# Shaping a nanobody against a YchJ-like domain

The chemical problem at this site is to match greasy and charged surfaces with one small set of loops. The target, a YchJ-like middle NTF2-like domain-containing protein from a Gammaproteobacteria bacterium, presents aromatic and aliphatic side chains among acidic residues, lysines and exposed backbone. All structures and binding changes described here are a computer model's predictions, not experimental observations.

Target sequence: MKKQSPCPCNSGDLYASCCEPVLNGKLPRTAEQLMRSRYTAFTQNNEAYLLLSWHRSTRPKALNLADEKKIKWVDLKVLGHDPGETSAIVEFIARYKINGKAGKIHERSRFIKEGDRWFYVDGDQY

Starting nanobody: QVQLQESGGGLVQPGGSLRLSCAASGTIIRYVKMGWYRQAPGKERELVASINFVGYKDYAESVEGRFTISRDNVKNTLYLQMNSLKPEDTAMYYCRDYGYDSWGQGTQVTVSS

Predicted complex (target, then binder):
Amino acid sequence: MKKQSPCPCNSGDLYASCCEPVLNGKLPRTAEQLMRSRYTAFTQNNEAYLLLSWHRSTRPKALNLADEKKIKWVDLKVLGHDPGETSAIVEFIARYKINGKAGKIHERSRFIKEGDRWFYVDGDQY
Amino acid sequence: QVQLQESGGGLVQPGGSLRLSCAASGTIIRYVKMGWYRQAPGKERELVASINFVGYKDYAESVEGRFTISRDNVKNTLYLQMNSLKPEDTAMYYCRDYGYDSWGQGTQVTVSS
Repeated sequence: MKKQSPCPCNSGDLYASCCEPVLNGKLPRTAEQLMRSRYTAFTQNNEAYLLLSWHRSTRPKALNLADEKKIKWVDLKVLGHDPGETSAIVEFIARYKINGKAGKIHERSRFIKEGDRWFYVDGDQY
Repeated sequence: QVQLQESGGGLVQPGGSLRLSCAASGTIIRYVKMGWYRQAPGKERELVASINFVGYKDYAESVEGRFTISRDNVKNTLYLQMNSLKPEDTAMYYCRDYGYDSWGQGTQVTVSS
């Protein structure tokens, strides 16, 4: 990503001032910030970051994202954020294309904070 | 420990239907790619259908239009609905979890008159 590129997470901010610092080790301040960084990690096939930010109670051993390069992520829309001190819910729609066909993930994701770190736990898909 | 238990195989006449199930434990299947493979006697194991983490389904040409892969995220169970079965579909069918590179023990499907 170039320094003036819009962030892939569609926050309206530049990548360098939105997801890039979080992907490089800055702790997300909110579950929404974590969720946006995880979306950006998907657009970059950054499996290590996705696993690092995943709570171990639900974390898969591997995602095999190298096998999923056919997925072209289009945008992210955050529909709502129910913040909390140690738990939170973020609802979003992520749109993608595979071989020219459109698809979407609509998920209401659960997050928990342990110490100073937010983790993705799981979610309900619609 | 990931465990995959296939069921639902059996003997069926040509044109019939079966629904295979793969109950999973030790893994949460909606986060990983899952697949159904089959192996007929004397042949190599071949991919039949797969479903990835976004729900995109892919099928071998020989079964497209007749078979449907799906999953139930509440029951943590993968399915293969097999319609319009043909004798060439006769094989041992295996469930695969790509995230853990794990396989079930298989369920036999036999299509014969």

Residues are numbered sequentially along each chain, not by an antibody convention. Every substitution is in the binder, and each variant is built from and compared with the running best.

## Contacts across the CDR loops

The first variant combines Val54Leu in CDR2 with Tyr100Trp in CDR3. Val54 lies against the target's Ile71, Trp73, Tyr96 and Ile105, with a backbone hydrogen bond to Tyr96, while Tyr100 rests on target Lys61. The pair is predicted to improve binding and becomes the running best. Both side chains keep their partners, although that hydrogen bond and binder Tyr56's contact with target Lys70 disappear. Larger nonpolar surfaces may fit more fully, but neither substitution can be credited alone.

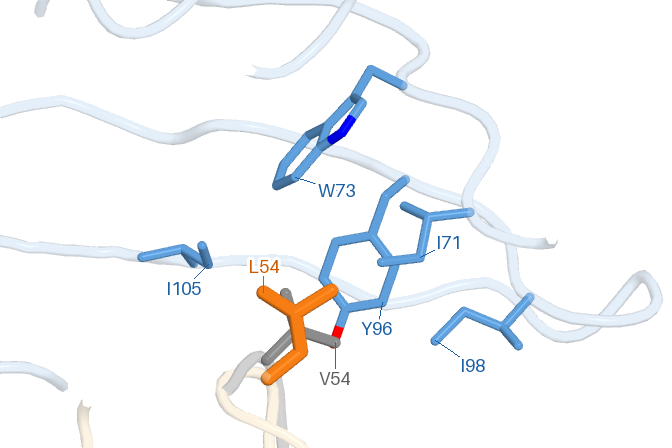
Val54Leu beside target Ile71, Trp73, Tyr96 and Ile105, with the old side chain gray, the new one orange and target residues blue. Dashes in these pictures mark polar contacts in a single prediction; the text counts only contacts that most of the models share.

In CDR1, Ile28Phe is paired with Arg30Lys. Ile28 touches target Thr58; Arg30 forms a salt bridge with target Glu107, hydrogen-bonds to the Gly123 backbone and leans on Gln125. This variant underperforms in silico. Phe28 still meets Thr58, but Lys30 keeps only the backbone bond. Lysine may lack the reach and multiple donors of arginine, though two changes leave the cause uncertain.

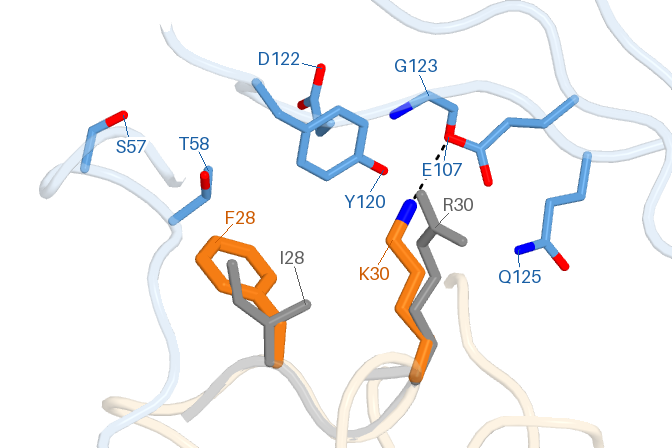
Arg30Lys and Ile28Phe near target Thr58, Glu107, Gly123 and Gln125.

Arg30Met with Leu54Lys alters both the Glu107 salt bridge and the contact with the target's hydrophobic patch around Trp73. A large predicted loss follows, and the binder shifts position. Met30 touches target Ile105 and Gln125, while Lys54 meets only Glu68 and Ile71. Removing a paired charge and introducing one at a greasy site could each be costly.

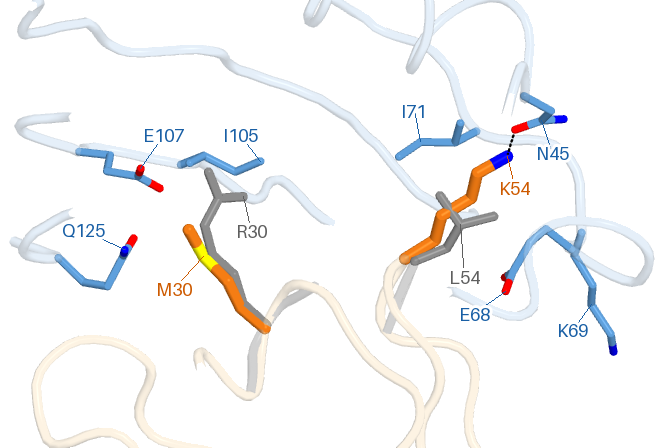
Leu54Lys and Arg30Met near target Glu68, Ile71, Ile105 and Glu107, with the old binder laid onto the new pose.

Tyr56Ala removes a CDR2 ring that, in the running best, covers target Ile98 and hydrogen-bonds to Asn99. It is expected to reduce affinity sharply. Alanine only grazes Ile98, suggesting that the ring, its hydroxyl or both provide substantial support.

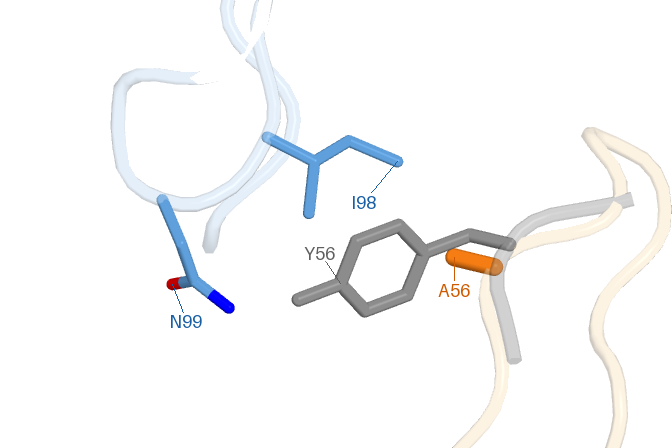
Tyr56Ala beside target Ile98 and Asn99.

Ile28Phe is now made alone, again at the contact with target Thr58. Predicted binding is essentially unchanged, and the running best keeps isoleucine. Phenylalanine makes the same contact, which points to Arg30Lys as the likely liability in the earlier pair.

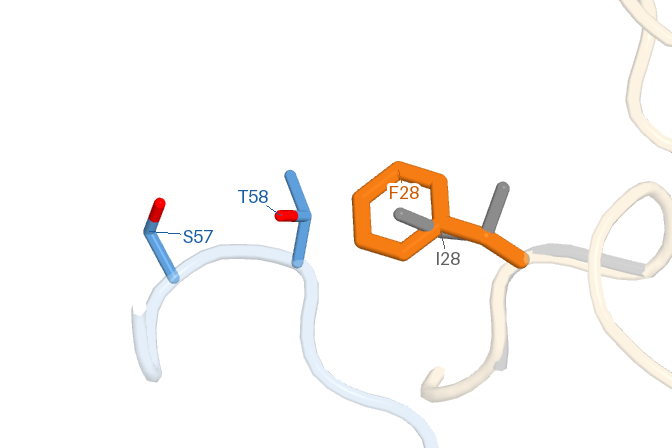
Ile28Phe beside target Ser57 and Thr58.

Arg30Asn puts a short amide in place of the side chain linking target Glu107, Gly123 and Gln125. The variant underperforms badly in silico. Asn30 barely reaches Gln125, and binder Tyr31 loses its packing against target Tyr120. New hydrogen bonds to the target backbone elsewhere apparently cannot replace arginine's network.

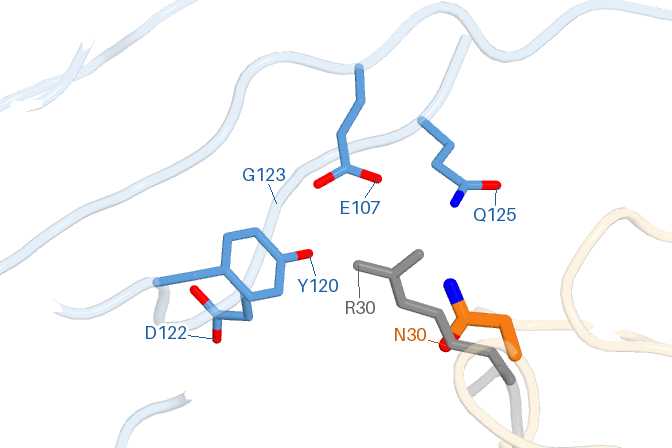
Arg30Asn near target Glu107, Gly123 and Gln125.

Asn52Lys changes a CDR2 residue that nestles against target Glu68 and hydrogen-bonds to it. It is predicted to impair binding severely. Despite its complementary charge, lysine scarcely contacts Glu68; the pose moves, and binder Arg30 leaves target Gly123 and Gln125. The position probably suits a shorter side chain.

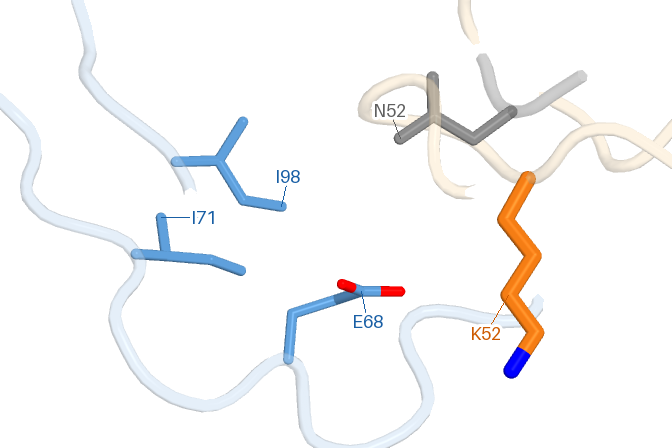
Asn52Lys near target Glu68, Ile71 and Ile98.

Tyr31Ser is combined with Trp100Tyr. Tyr31 sits against target Trp54, Tyr120 and Asp122 and hydrogen-bonds to Tyr120, while Trp100 lies on target Lys61. The predicted loss is large, and the model finds no reliable binding arrangement. Because the starting design docks with Tyr100, suspicion falls on removing the ring at 31, although that change is not isolated.

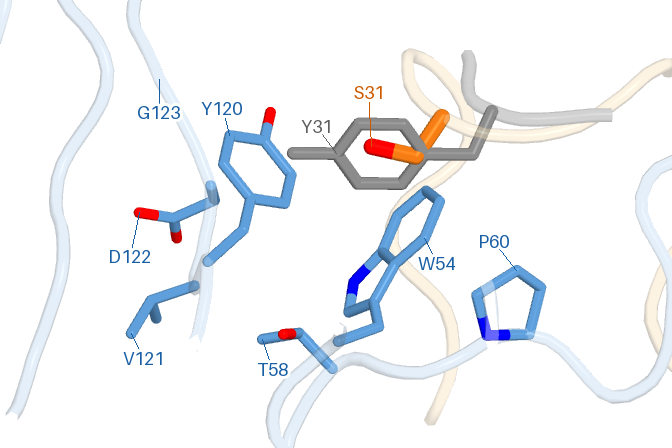
Tyr31Ser near target Trp54, Tyr120 and Asp122.

Ile28Thr and Tyr98Phe alter the contact with target Thr58 and a CDR3 residue that just brushes target Asn64. Together they are expected to reduce affinity. Thr28 makes no persistent contact, and Phe98 remains marginal. Lost nonpolar contact at 28 is plausible, but the missing hydroxyl at 98 may also matter.

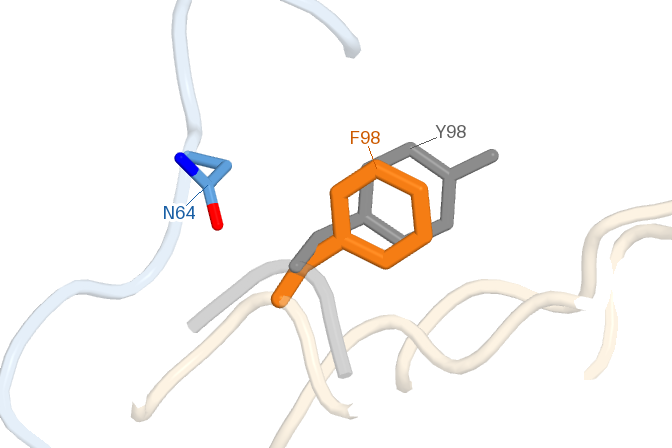
Tyr98Phe beside target Asn64.

## The target surface from Phe42 to Ile71

Gly99Met adds a long side chain where the CDR3 backbone hydrogen-bonds to that of target Ala62. The variant falls far behind in silico and cannot be placed with confidence. With the backbones so close, there is probably too little room for methionine.

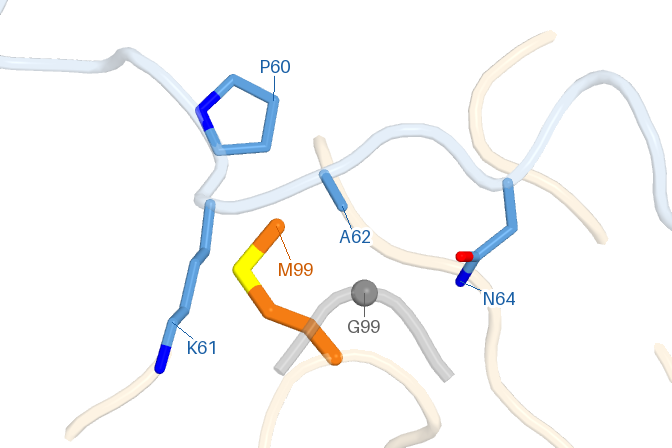
Gly99Met near target Pro60, Lys61, Ala62 and Asn64.

Phe53Val shrinks the CDR2 residue seated among target Phe42, Leu65 and Ile71. A steep drop in affinity is predicted, with no dependable pose. Valine is hydrophobic but presumably too short to span these partners.

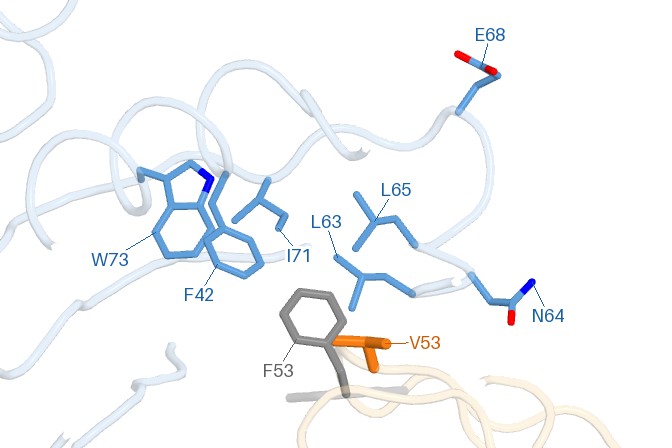
Phe53Val near target Phe42, Leu65, Ile71 and Trp73.

Gly99Ser returns to the backbone contact with target Ala62. This variant outperforms the running best in silico and replaces it. Ser99 hydrogen-bonds to the backbone of both target Lys61 and Ala62. Serine seems small enough to fit where methionine does not, while offering a hydroxyl to exposed peptide groups.

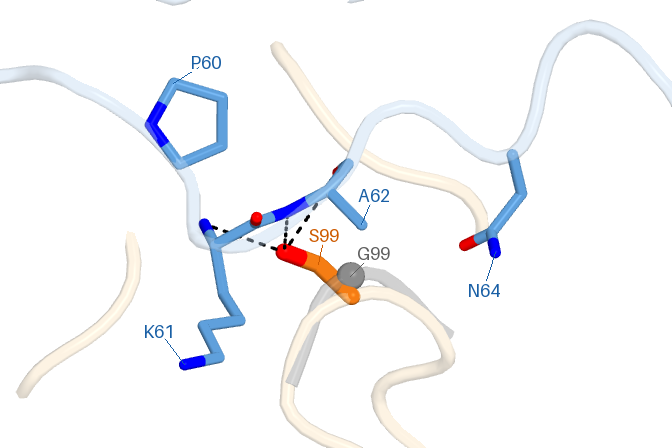
Gly99Ser beside target Lys61 and Ala62.

Arg30Ser with Val32Ile changes the partner of target Glu107 and a neighbor lightly touching target Pro60 and Ala62. The combination is expected to reduce affinity greatly. Ile32 settles against Pro60, but Ser30 has no lasting contact and binder Tyr31 separates from target Tyr120. Losing arginine is the likelier cause, given the other variants at 30.

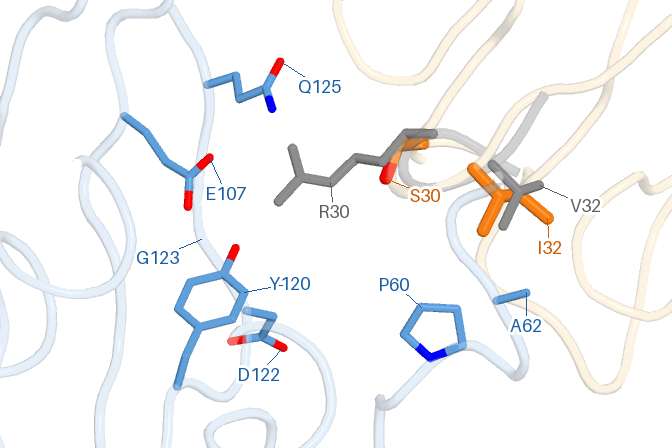
Arg30Ser and Val32Ile near target Pro60, Glu107, Tyr120 and Gly123.

Phe53Tyr adds a hydroxyl to the ring among target Phe42, Leu65 and Ile71. The result is a predicted loss. All these contacts persist, so they do not explain it; burying an unpaired hydroxyl is one possibility.

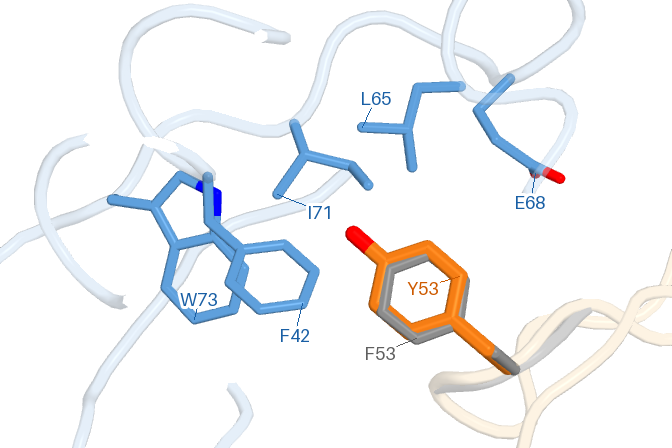
Phe53Tyr near target Phe42, Leu65 and Ile71.

## Around target Glu68

Asn52Arg replaces the amide bonded to target Glu68 with a long, charged side chain. It is predicted to impair binding markedly. Arg52 does form a salt bridge with Glu68 and a hydrogen bond to the target's Asp67 backbone, while binder Lys33 pairs with Asp67. However, binder Phe53 loses target Ile71, suggesting that the added bulk disturbs neighboring packing.

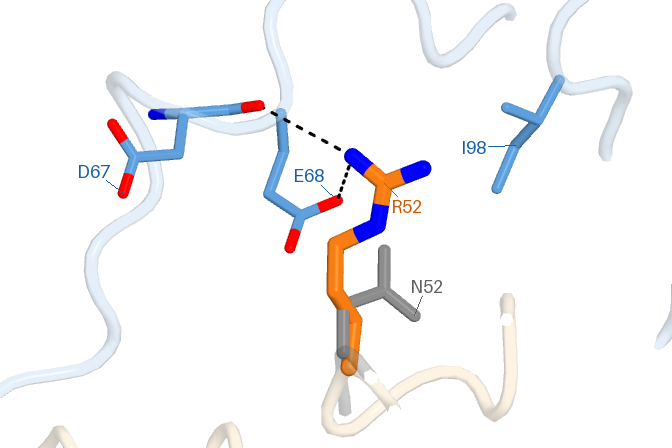
Asn52Arg beside target Asp67 and Glu68.

Lys33Arg changes a CDR1 residue at the fringe of contact with target Glu68. It brings a predicted gain and is carried forward in the running best. Arg33 forms a salt bridge with Glu68, and binder Tyr98 gains a backbone hydrogen bond to target Asn64. From here, arginine can apparently reach the carboxylate without crowding CDR2.

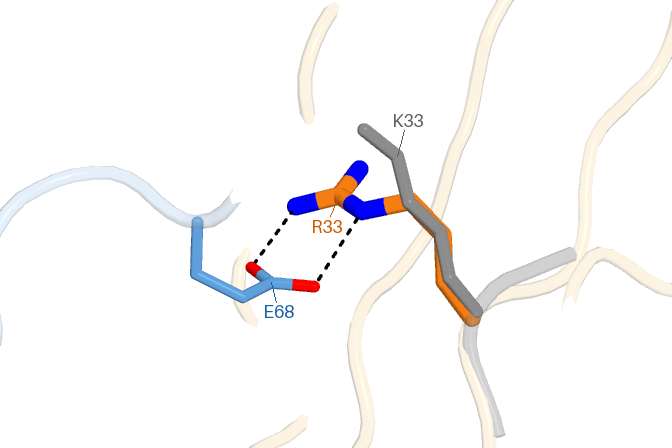
Lys33Arg beside target Glu68.

Asn52Phe exchanges the hydrogen-bonding partner of target Glu68 for an aromatic ring. This variant underperforms by a wide margin in silico. Phe52 touches Glu68 but cannot hydrogen-bond through its side chain; binder Phe53 loses target Ile71, and Leu54 loses target Tyr96 and Ile98. Like lysine and arginine, phenylalanine is probably too large here.

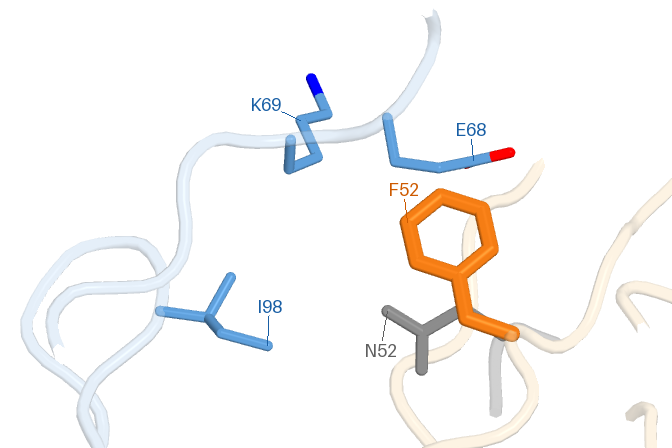
Asn52Phe near target Glu68, Lys69 and Ile98.

Arg33Asn is paired with Leu54Met. Arg33 holds the Glu68 salt bridge, while Leu54 now contacts target Ile71, Trp73, Tyr96, Ile98 and Ile105, with a backbone hydrogen bond to Tyr96. A large predicted loss results. Asn33 offers Glu68 only a neutral hydrogen bond, Met54 gives up Ile98 and the backbone bond, and nearby packing loosens. Either substitution could be responsible.

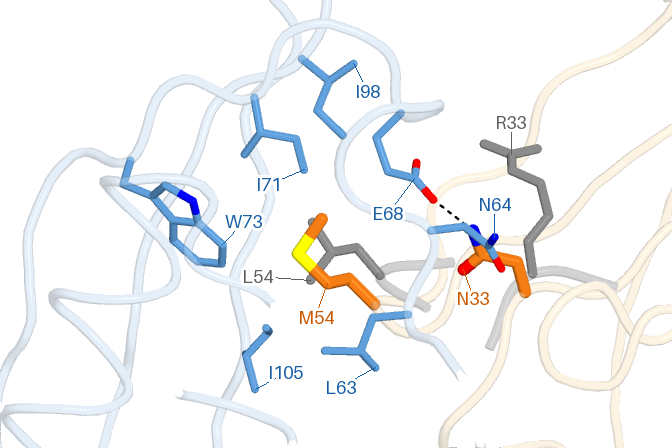
Leu54Met and Arg33Asn near target Glu68, Ile71, Trp73 and Ile98.

## The assembled interface

The best design overall carries Lys33Arg, Val54Leu, Gly99Ser and Tyr100Trp. It far outperforms the starting nanobody in silico, and its interface is modelled with confidence.

Final sequence: QVQLQESGGGLVQPGGSLRLSCAASGTIIRYVRMGWYRQAPGKERELVASINFLGYKDYAESVEGRFTISRDNVKNTLYLQMNSLKPEDTAMYYCRDYSWDSWGQGTQVTVSS

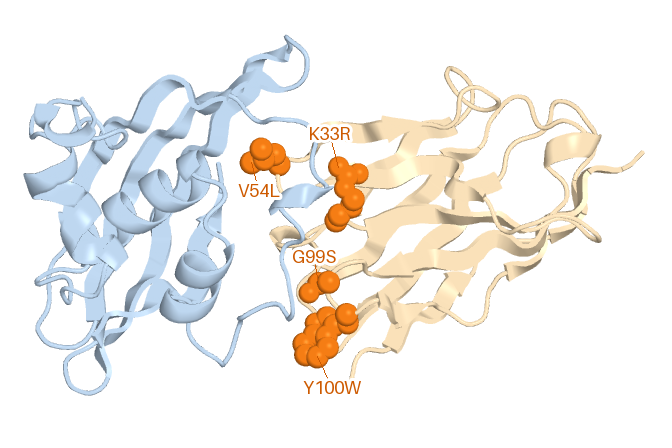
The final complex, with the target pale blue, the binder pale orange and side chains that differ from the start as orange spheres.

The predictions favor a nonpolar CDR2 center: phenylalanine at binder position 53 against target Phe42, Leu65 and Ile71, and leucine at 54 on the Trp73 patch. Tyrosines at 56 and probably 31 support the interface at target Ile98 and Tyr120. Position 28 accepts isoleucine or phenylalanine, and tryptophan at 100 suits target Lys61, although its benefit is never separated from that of Leu54.

Among polar contacts, the predictions favor arginine at binder positions 30 and 33, paired with target Glu107 and Glu68. Compact hydrogen-bonding residues suit the closer approaches: asparagine at 52 for Glu68, and serine at 99 for the target's Lys61 and Ala62 backbone. The predictions argue against bulk at 52 or 99, a smaller or hydroxylated residue at 53, stripping the ring from 56, replacing Arg30 and, less certainly, charge at 54. An added salt bridge appears worthwhile only when the neighboring hydrophobic contacts stay in place.